User: What is the target, and where does the binder sit?
Target: MIREPVVSGVFYPSDKKKLLRDLDNFIYLSKSQENAKMIISPHAGYVYSGHVAGATFSCIKVPDSVIILGPNHTGLGRRFAIMSEGEWLTPLGGVKINEELAKVIKNKSKLFEEDYLAHVQEHSIEVQLPFMLYKNPDIKIVPICVMHGHYNMLKELGILIAESIMEFKEDVLIVVSSDMSHYLPQEEAVKRDNMAIDRILNLDALGLLETCTNFNITMCGVYPSVIGIEAAKTLGAKESILVKYATSGDINRDYRKVVGYCGIIVK
Starting nanobody: QVQLVESGGGLVQPGGSLRLSCAASRSVLMYLPVGWYRQAPGKERESVASHDIYGGTEYADSVKGRFTISRDNAKNTVYLQMNSLKPEDTAVYYCTTEANYGEETSWGQGTQVTVSS

Computed backbone of the complex, before any changes:
Amino acid sequence: MIREPVVSGVFYPSDKKKLLRDLDNFIYLSKSQENAKMIISPHAGYVYSGHVAGATFSCIKVPDSVIILGPNHTGLGRRFAIMSEGEWLTPLGGVKINEELAKVIKNKSKLFEEDYLAHVQEHSIEVQLPFMLYKNPDIKIVPICVMHGHYNMLKELGILIAESIMEFKEDVLIVVSSDMSHYLPQEEAVKRDNMAIDRILNLDALGLLETCTNFNITMCGVYPSVIGIEAAKTLGAKESILVKYATSGDINRDYRKVVGYCGIIVK
Amino acid sequence: QVQLVESGGGLVQPGGSLRLSCAASRSVLMYLPVGWYRQAPGKERESVASHDIYGGTEYADSVKGRFTISRDNAKNTVYLQMNSLKPEDTAVYYCTTEANYGEETSWGQGTQVTVSS
């Protein structure tokens, strides 16, 4: 199964040379890079959030195997939709599915259902791929599109992902795709986003979910984040680092209604 | 690139209604903020309405309560419903997207709206 990009030329350049130029500007090469268990990275157009995503990817090694958890914006497909075979196309080349890792994950729970429909129009995972390919051209991915679930279900799925990674016996990075709050004035956005970020930095997945619900924090990737945090904790993560926070107002100077962006590393 | 094409303009009497359409060349409007602008003869182009990707709308004070912007992602189209039209609404109406990559705002040919007796 071949997945074509749906936002190339819209969220990021469709031209390879222009895309590489953007990535050269966003990603800083460092002497020391973390072996992270999980990251959170934003998925807005690169003009708005590429500098946050790039800063985050600059701080980590990207191994050959990546599990990408993204929110379902379209409402299409299964609740926890996995693609276990095929290839995702980008202007930088094709990214193959890690079929072995995907099969291990699917065998852990019937909730992980094979489904292309959830992915075909969903941009949240696609937007992350150029950053990963820039860092490691040999990546293989397991894309999982996530709708919703109660905490105990999401925690269980996170534990099963961690167990799958331990069985796989190679390094695996979990990438969680999410923007933060939407449509708030700058000061309120920062206030609410910091509440969510504080929960993530304390690896408090239940608290993150409850905080977003109780304070109307429109973090689109909250459910993927709960899964990712619980997986990282099961893998032994003890520390998380806020790499960068910014808003759309930092780019377009319109601070009346902003979207928040964060980059977080969990190790 | 996303190309946007306006339609639905015409001649209408004061108090009448028109519905403008804006069709995109690709099925990507669900990912993009969209705005309607207008330009009357001898005047500067002005914002009329905007619809962001999360359902937020904004309207110029001169049209608030009379105009409604909406989306149909299945038809890949944005609409501007114009009610209680006034002669001062006479203009060429353009739709555009704020987030076209490469920082270029694409302006089409627009659609003429004329409000007169």
């Amino acid at each position: 199964m071949i997945r074509e990009p749906v936002v190339s030329g819209v969220f990021y350049p469709s031209d390879k040379k222009k895309l590489l130029r953007d990535l050269d500007n966003f990603i800083y090469l460092s002497k020391s890079q973390e072996n992270a268990k999980m990251i959170i990275s934003p998925h807005a157009g690169y003009v708005y959030s590429g500098h946050v995503a790039g800063a985050t990817f600059s701080c980590i090694k990207v191994p050959d195997s990546v599990i990408i958890l993204g929110p379902n914006h379209t409402g299409l497909g299964r609740r926890f939709a996995i693609m276990s075979e095929g290839e995702w196309l980008t202007p930088l080349g094709g990214v193959k599915i890690n079929e072995e890792l995907a099969k291990v994950i699917k065998n852990k729970s019937k909730l992980f259902e094979e489904d292309y429909l959830a992915h075909v129009q969903e941009h949240s995972i696609e937007v992350q791929l150029p950053f990963m390919l820039y860092k490691n051209p040999d990546i293989k991915i397991v894309p999982i599109c996530v709708m919703h679930g109660h905490y105990n279900m999401l925690k269980e799925l996170g534990i099963l992902i961690a167990e799958s990674i331990m069985e796989f016996k190679e390094d695996v990075l979990i990438v969680v795709s999410s923007d933060m709050s939407h449509y708030l004035p700058q000061e309120e956005a920062v206030k609410r986003d910091n509440m969510a970020i504080d929960r993530i930095l304390n690896l408090d997945a239940l608290g993150l979910l409850e905080t977003c619900t109780n304070f109307n924090i429109t973090m689109c990737g909250v459910y993927p984040s709960v899964i990712g945090i619980e997986a990282a904790k099961t893998l032994g993560a003890k520390e998380s680092i806020l790499v960068k926070y910014a808003t759309s107002g930092d780019i377009n100077r319109d601070y009346r209604k902003v979207v928040g962006y964060c980059g977080i590393i969990v190790k | 690139q996303v190309q946007l094409v306006e339609s639905g303009g015409g001649l209408v009497q004061p108090g009448g209604s028109l519905r403008l359409s804006c069709a995109a060349s690709r099925s990507v409007l669900m990912y993009l903020p969209v705005g309607w602008y207008r330009q009357a003869p001898g005047k500067e182009r002005e914002s009329v309405a905007s619809h962001d990707i999360y359902g937020g709308t904004e309207y110029a004070d001169s049209v608030k309560g009379r105009f409604t912007i909406s989306r149909d992602n299945a038809k890949n189209t944005v609409y501007l419903q114009m009610n209680s039209l006034k002669p001062e609404d006479t203009a060429v109406y353009y739709c555009t997207t704020e987030a076209n990559y490469g920082e270029e705002t694409s302006w089409g040919q627009g659609t003429q709206v004329t409000v007169s007796s």

Model: The target is ENQ53_01560, a bacterial MEMO1 family protein. Its site is mostly loops, including the largely hydrophobic stretch V6 to F11 and the ring-bearing pair H182 and Y183. Nothing here is measured: structures and binding effects all come from a model's predictions. Numbering runs sequentially along each chain, without an antibody scheme, and all mutations are in the nanobody.

User: What do R26N, D52E, Y54L and Y101N do?

Model: The calculation disfavors this variant, and cannot place it reliably. Originally, R26 hydrogen-bonds to the target's S8 backbone, D52 and Y54 meet its Y183, and Y101 covers its V10 to P13. Losing two aromatic rings may remove too much contact surface.

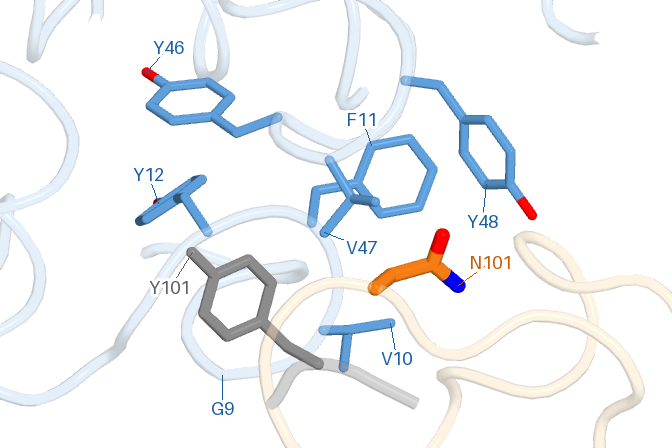
Y101N near target V10, F11 and Y12, with the old side chain gray, the new orange and target residues blue. Here and below, any dashes link polar atoms that lie close in one sampled model; only those that persist from model to model count as bonds in the text.

User: And P33D with Y101W?

Model: This pair is favored and becomes the working design. The pose shifts. In CDR1, D33 hydrogen-bonds to target Y183, where proline had no steady contact. In CDR3, W101 trades the tyrosine's contacts for target Y48 and V259, plus a backbone hydrogen bond with G45. Either mutation could be responsible.

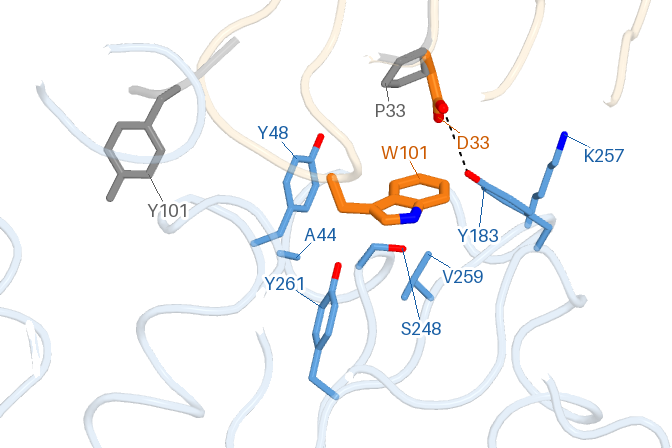
Y101W and P33D with target Y48, Y183 and V259.

User: What about E58D, N100R, G102D and E103T?

Model: They are disfavored, with no dependable pose. E58 forms a salt bridge with target K257 that a shorter aspartate might not reach. G102D also puts charge where glycine grazes the target's nonpolar V10 and V47.

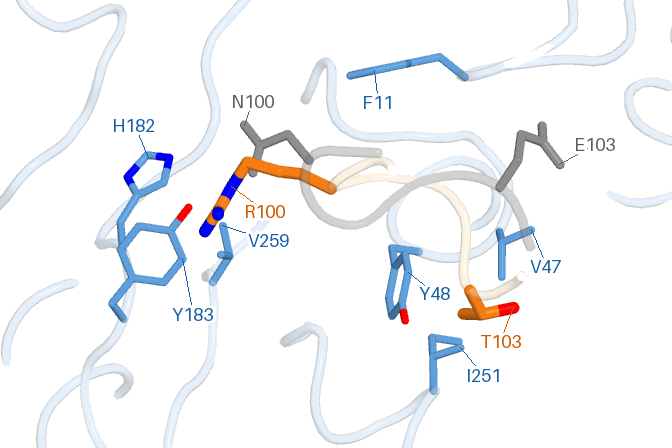
E103T and N100R near target V47, Y48 and Y183.

User: How do Y31K, L32Y, E98L and E103D fare?

Model: The calculation strongly disfavors them and leaves the placement uncertain. Y31 lies against target V6, V7, F11 and H123 and hydrogen-bonds to the Q121 backbone. Lysine probably suits that ring-lined, partly greasy patch poorly, though it is only one of four changes.

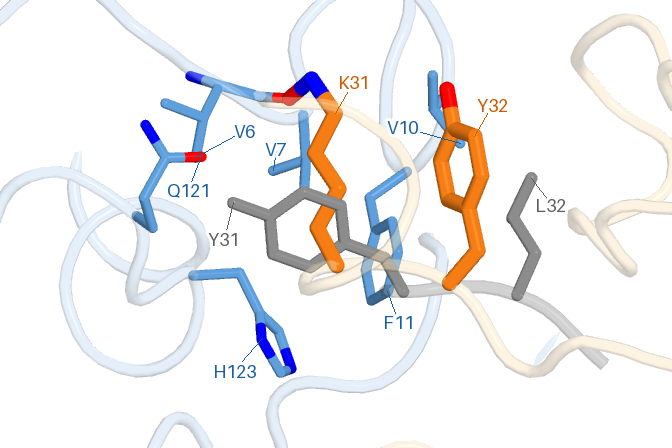
Y31K and L32Y near target V7, V10 and F11.

User: Suppose we take D52F, N100H, E103S and E104L.

Model: That variant is favored, and all four carry forward. F52 keeps target Y183 and adds K257. Where asparagine only brushed Y183, H100 rests on target K257 and V259, and its backbone bonds to Y261. S103 retains target V10, and L104 finds V47, which glutamate did not. Replacing three acids with neutral residues plausibly suits these nonpolar surfaces.

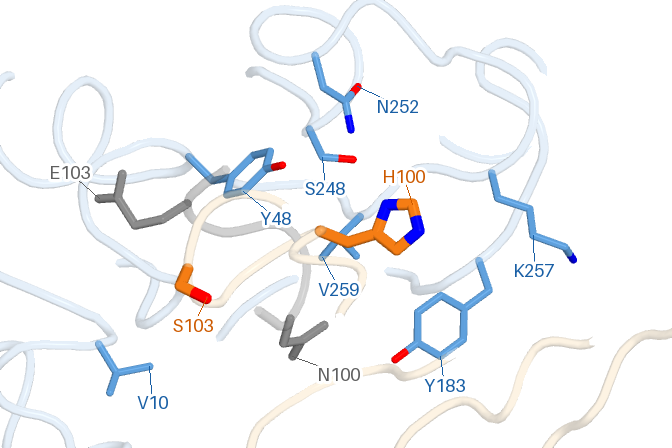
N100H and E103S with target V10, K257 and V259.

User: What happens with M30F, D33P, F52D and W101Y?

Model: They are heavily disfavored. F30 moves from target Q121 to H73 and T74, while the other three restore starting residues. P33 loses the hydrogen bond to target Y183, D52 loses K257, and Y101 only skims the surface, without the G45 bond. This suggests the earlier gains matter, at least collectively.

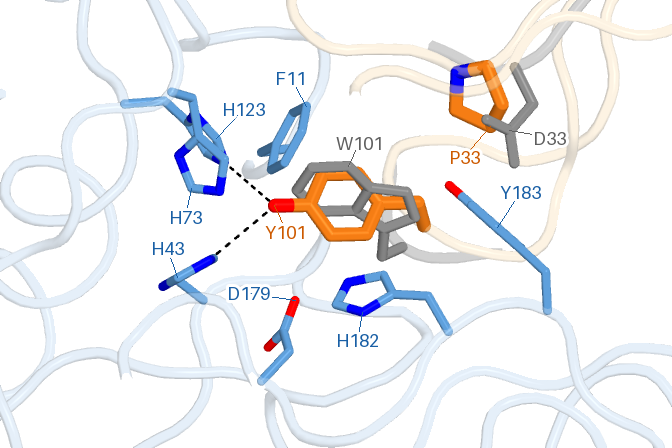
W101Y and D33P with target F11, H123 and Y183.

User: And L32F, I53F, Y54V and A99T?

Model: Strongly disfavored, and no trustworthy pose emerges. In CDR2, Y54 hydrogen-bonds to target H73 and leans on H182; valine is short and has no polar tip. A99 sits against target Y48, where a branched threonine may crowd it.

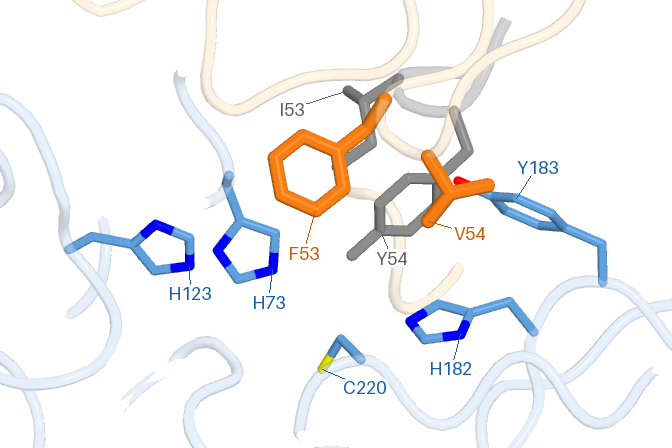
Y54V and I53F near target H73, H182 and Y183.

User: What of R26F, L32K, Y54W and L104F?

Model: The calculation goes firmly against them, without settling on an arrangement. Phenylalanine cannot supply R26's hydrogen bond to target S8, and the larger W54 and F104 may fit poorly beside target H73 and V47, respectively.

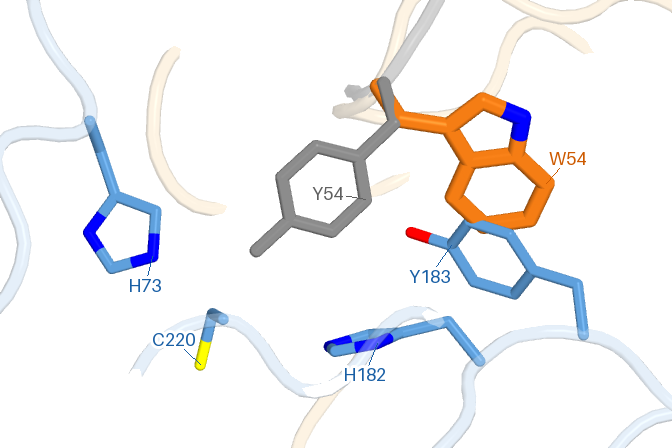
Y54W near target H73, H182 and Y183.

User: How about H100Q, G102Y, S103D and L104T?

Model: These are disfavored by a wide margin. The pose shifts, Q100 gives up target K257, V259 and Y261, and positions 102 to 104 make no lasting contact. W101 moves onto target V10 and Y12, and the backbone bonds to G45 and Y48 disappear. CDR3 seems to need its residues to fit as a unit.

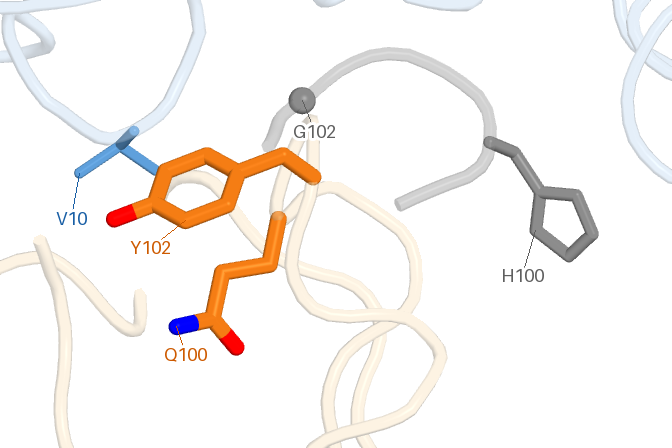
H100Q and G102Y with target V10.

User: And R26T, G102R, S103G and L104I?

Model: This variant is also strongly disfavored, its position unresolved. G102 lies close to target V10, F11, G45 and Y48, perhaps leaving no room for arginine. Threonine may also be too short for R26's bond to target S8.

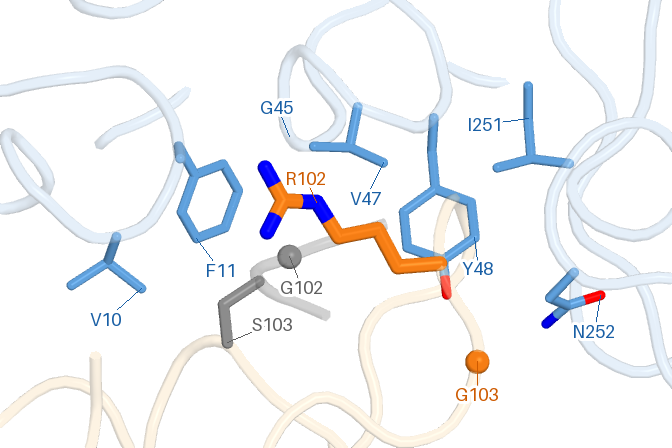
G102R and S103G near target V10, G45 and Y48.

User: What do F52L and H100E give?

Model: The calculation disfavors the pair. L52 keeps target Y183 but loses K257. E100 abandons the histidine's contacts and just grazes target Y48, while the backbone bonds from binder A99 and W101 vanish. Despite its opposite charge, glutamate does not pair with K257, so rings may serve better here.

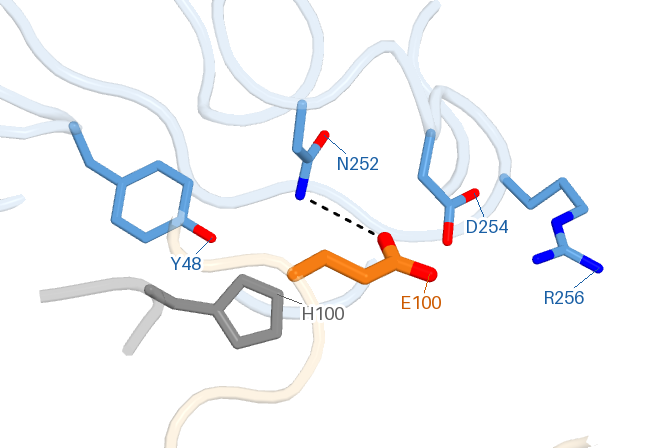
H100E with target Y48, N252 and R256.

User: Consider R26T, M30T, Y31I and H100S.

Model: They are sharply disfavored, and the binder's location is unclear. All four shrink side chains that engage the target: R26 at S8, M30 at Q121, Y31 around F11 and H100 at V259. The cost cannot be pinned on one.

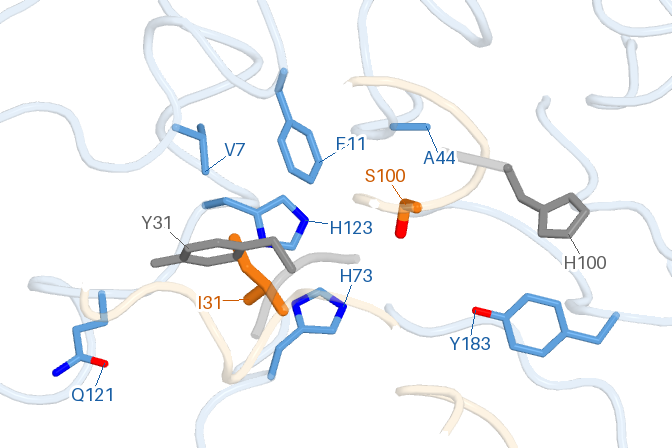
Y31I and H100S near target F11, Q121 and Y183.

User: What about R26V, L32Y, F52Y and L104M?

Model: The calculation strongly disfavors this set and finds no reliable fit. F52Y and L104M are chemically mild, but valine cannot reproduce R26's bond to target S8, and tyrosine adds bulk where L32 lightly meets target V10.

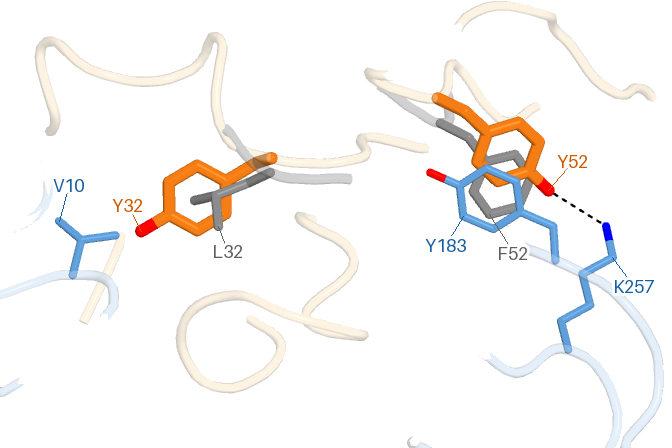
F52Y and L32Y near target V10, Y183 and K257.

User: And L32I with D33T?

Model: They are disfavored by a large margin. T33 still hydrogen-bonds to target Y183, though it nestles less against the ring, and I32 loses leucine's light touch on V10. Elsewhere, F52 leaves target K257 and L104 leaves V47. These modest losses do not fully explain the drop.

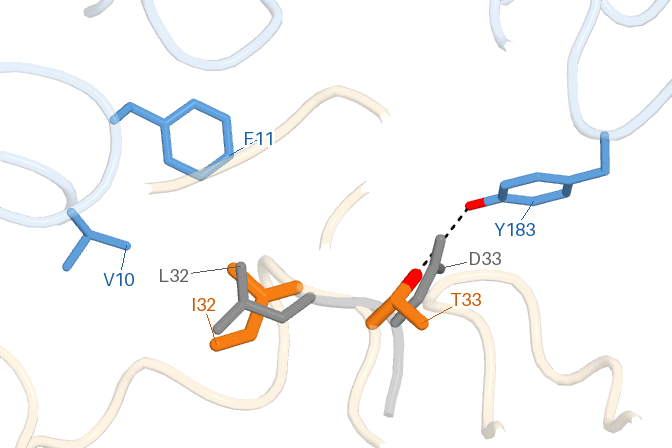
D33T and L32I with target V10, F11 and Y183.

User: How do D33W, F52L, E58P and S103N compare?

Model: They are heavily disfavored, with no credible pose. Tryptophan replaces the small acid bonded to target Y183, proline removes E58's salt bridge with target K257, and F52's ring, which meets both, is gone. That side of the interface probably loses its support.

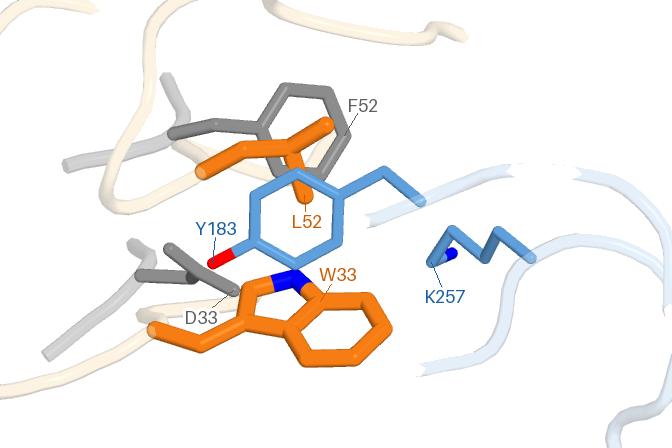
F52L and D33W near target Y183 and K257.

User: What do I53R, Y54E and E98D do?

Model: The calculation strongly favors them, and they enter the working design. Where isoleucine brushed target Y183, R53 bonds to it through its own backbone. E54 swaps the tyrosine's hydrogen bond to target H73 for one to H182, and also lies against Y183; a carboxylate is a natural partner for histidine. D98 newly grazes target Y48. W101 gains target H182 and Y183, and A99 adds a backbone bond to N252, although S103 leaves V10. No variant separates the three mutations.

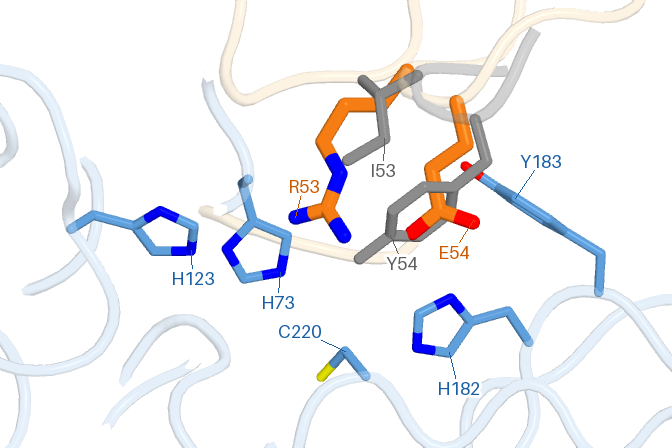
Y54E and I53R with target H73, H182 and Y183.

User: Which design is best overall?

Model: This last one, which has a confidently modelled interface and is strongly favored over the start. It carries P33D, D52F, I53R, Y54E, E98D, N100H, Y101W, E103S and E104L.
Final nanobody: QVQLVESGGGLVQPGGSLRLSCAASRSVLMYLDVGWYRQAPGKERESVASHFREGGTEYADSVKGRFTISRDNAKNTVYLQMNSLKPEDTAVYYCTTDAHWGSLTSWGQGTQVTVSS

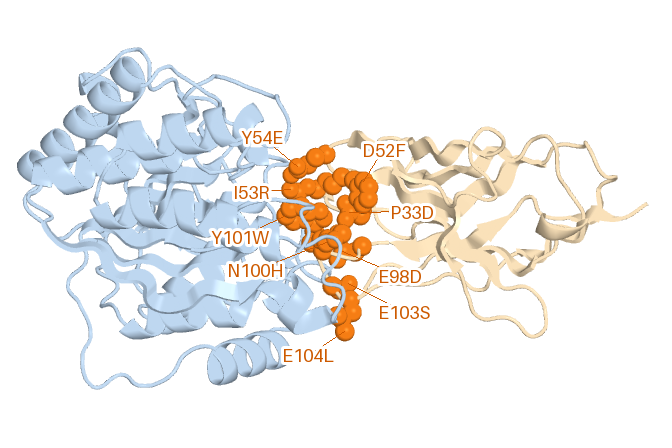
The final complex, target pale blue and binder pale orange, with changed side chains as orange spheres.

User: So what does this target want from a binder?

Model: The predictions favor surrounding target H182 and Y183 with hydrogen-bonding acids at binder positions 33 and 54, and rings at 52, 100 and 101. Target K257 pairs with E58, and V47 takes a hydrophobic L104. On the target's V6 to F11 loop, the favored designs keep R26 for hydrogen bonding, Y31 for aromatic contact, and V28 and L32 for nonpolar contact. They also keep A99 and G102 small, which may help CDR3 form its backbone bonds.

The predictions argue against shortening R26, removing the rings at 31, 52, 100 or 101, replacing L32, or enlarging G102. Since every variant combines mutations, these preferences for individual positions remain inferences.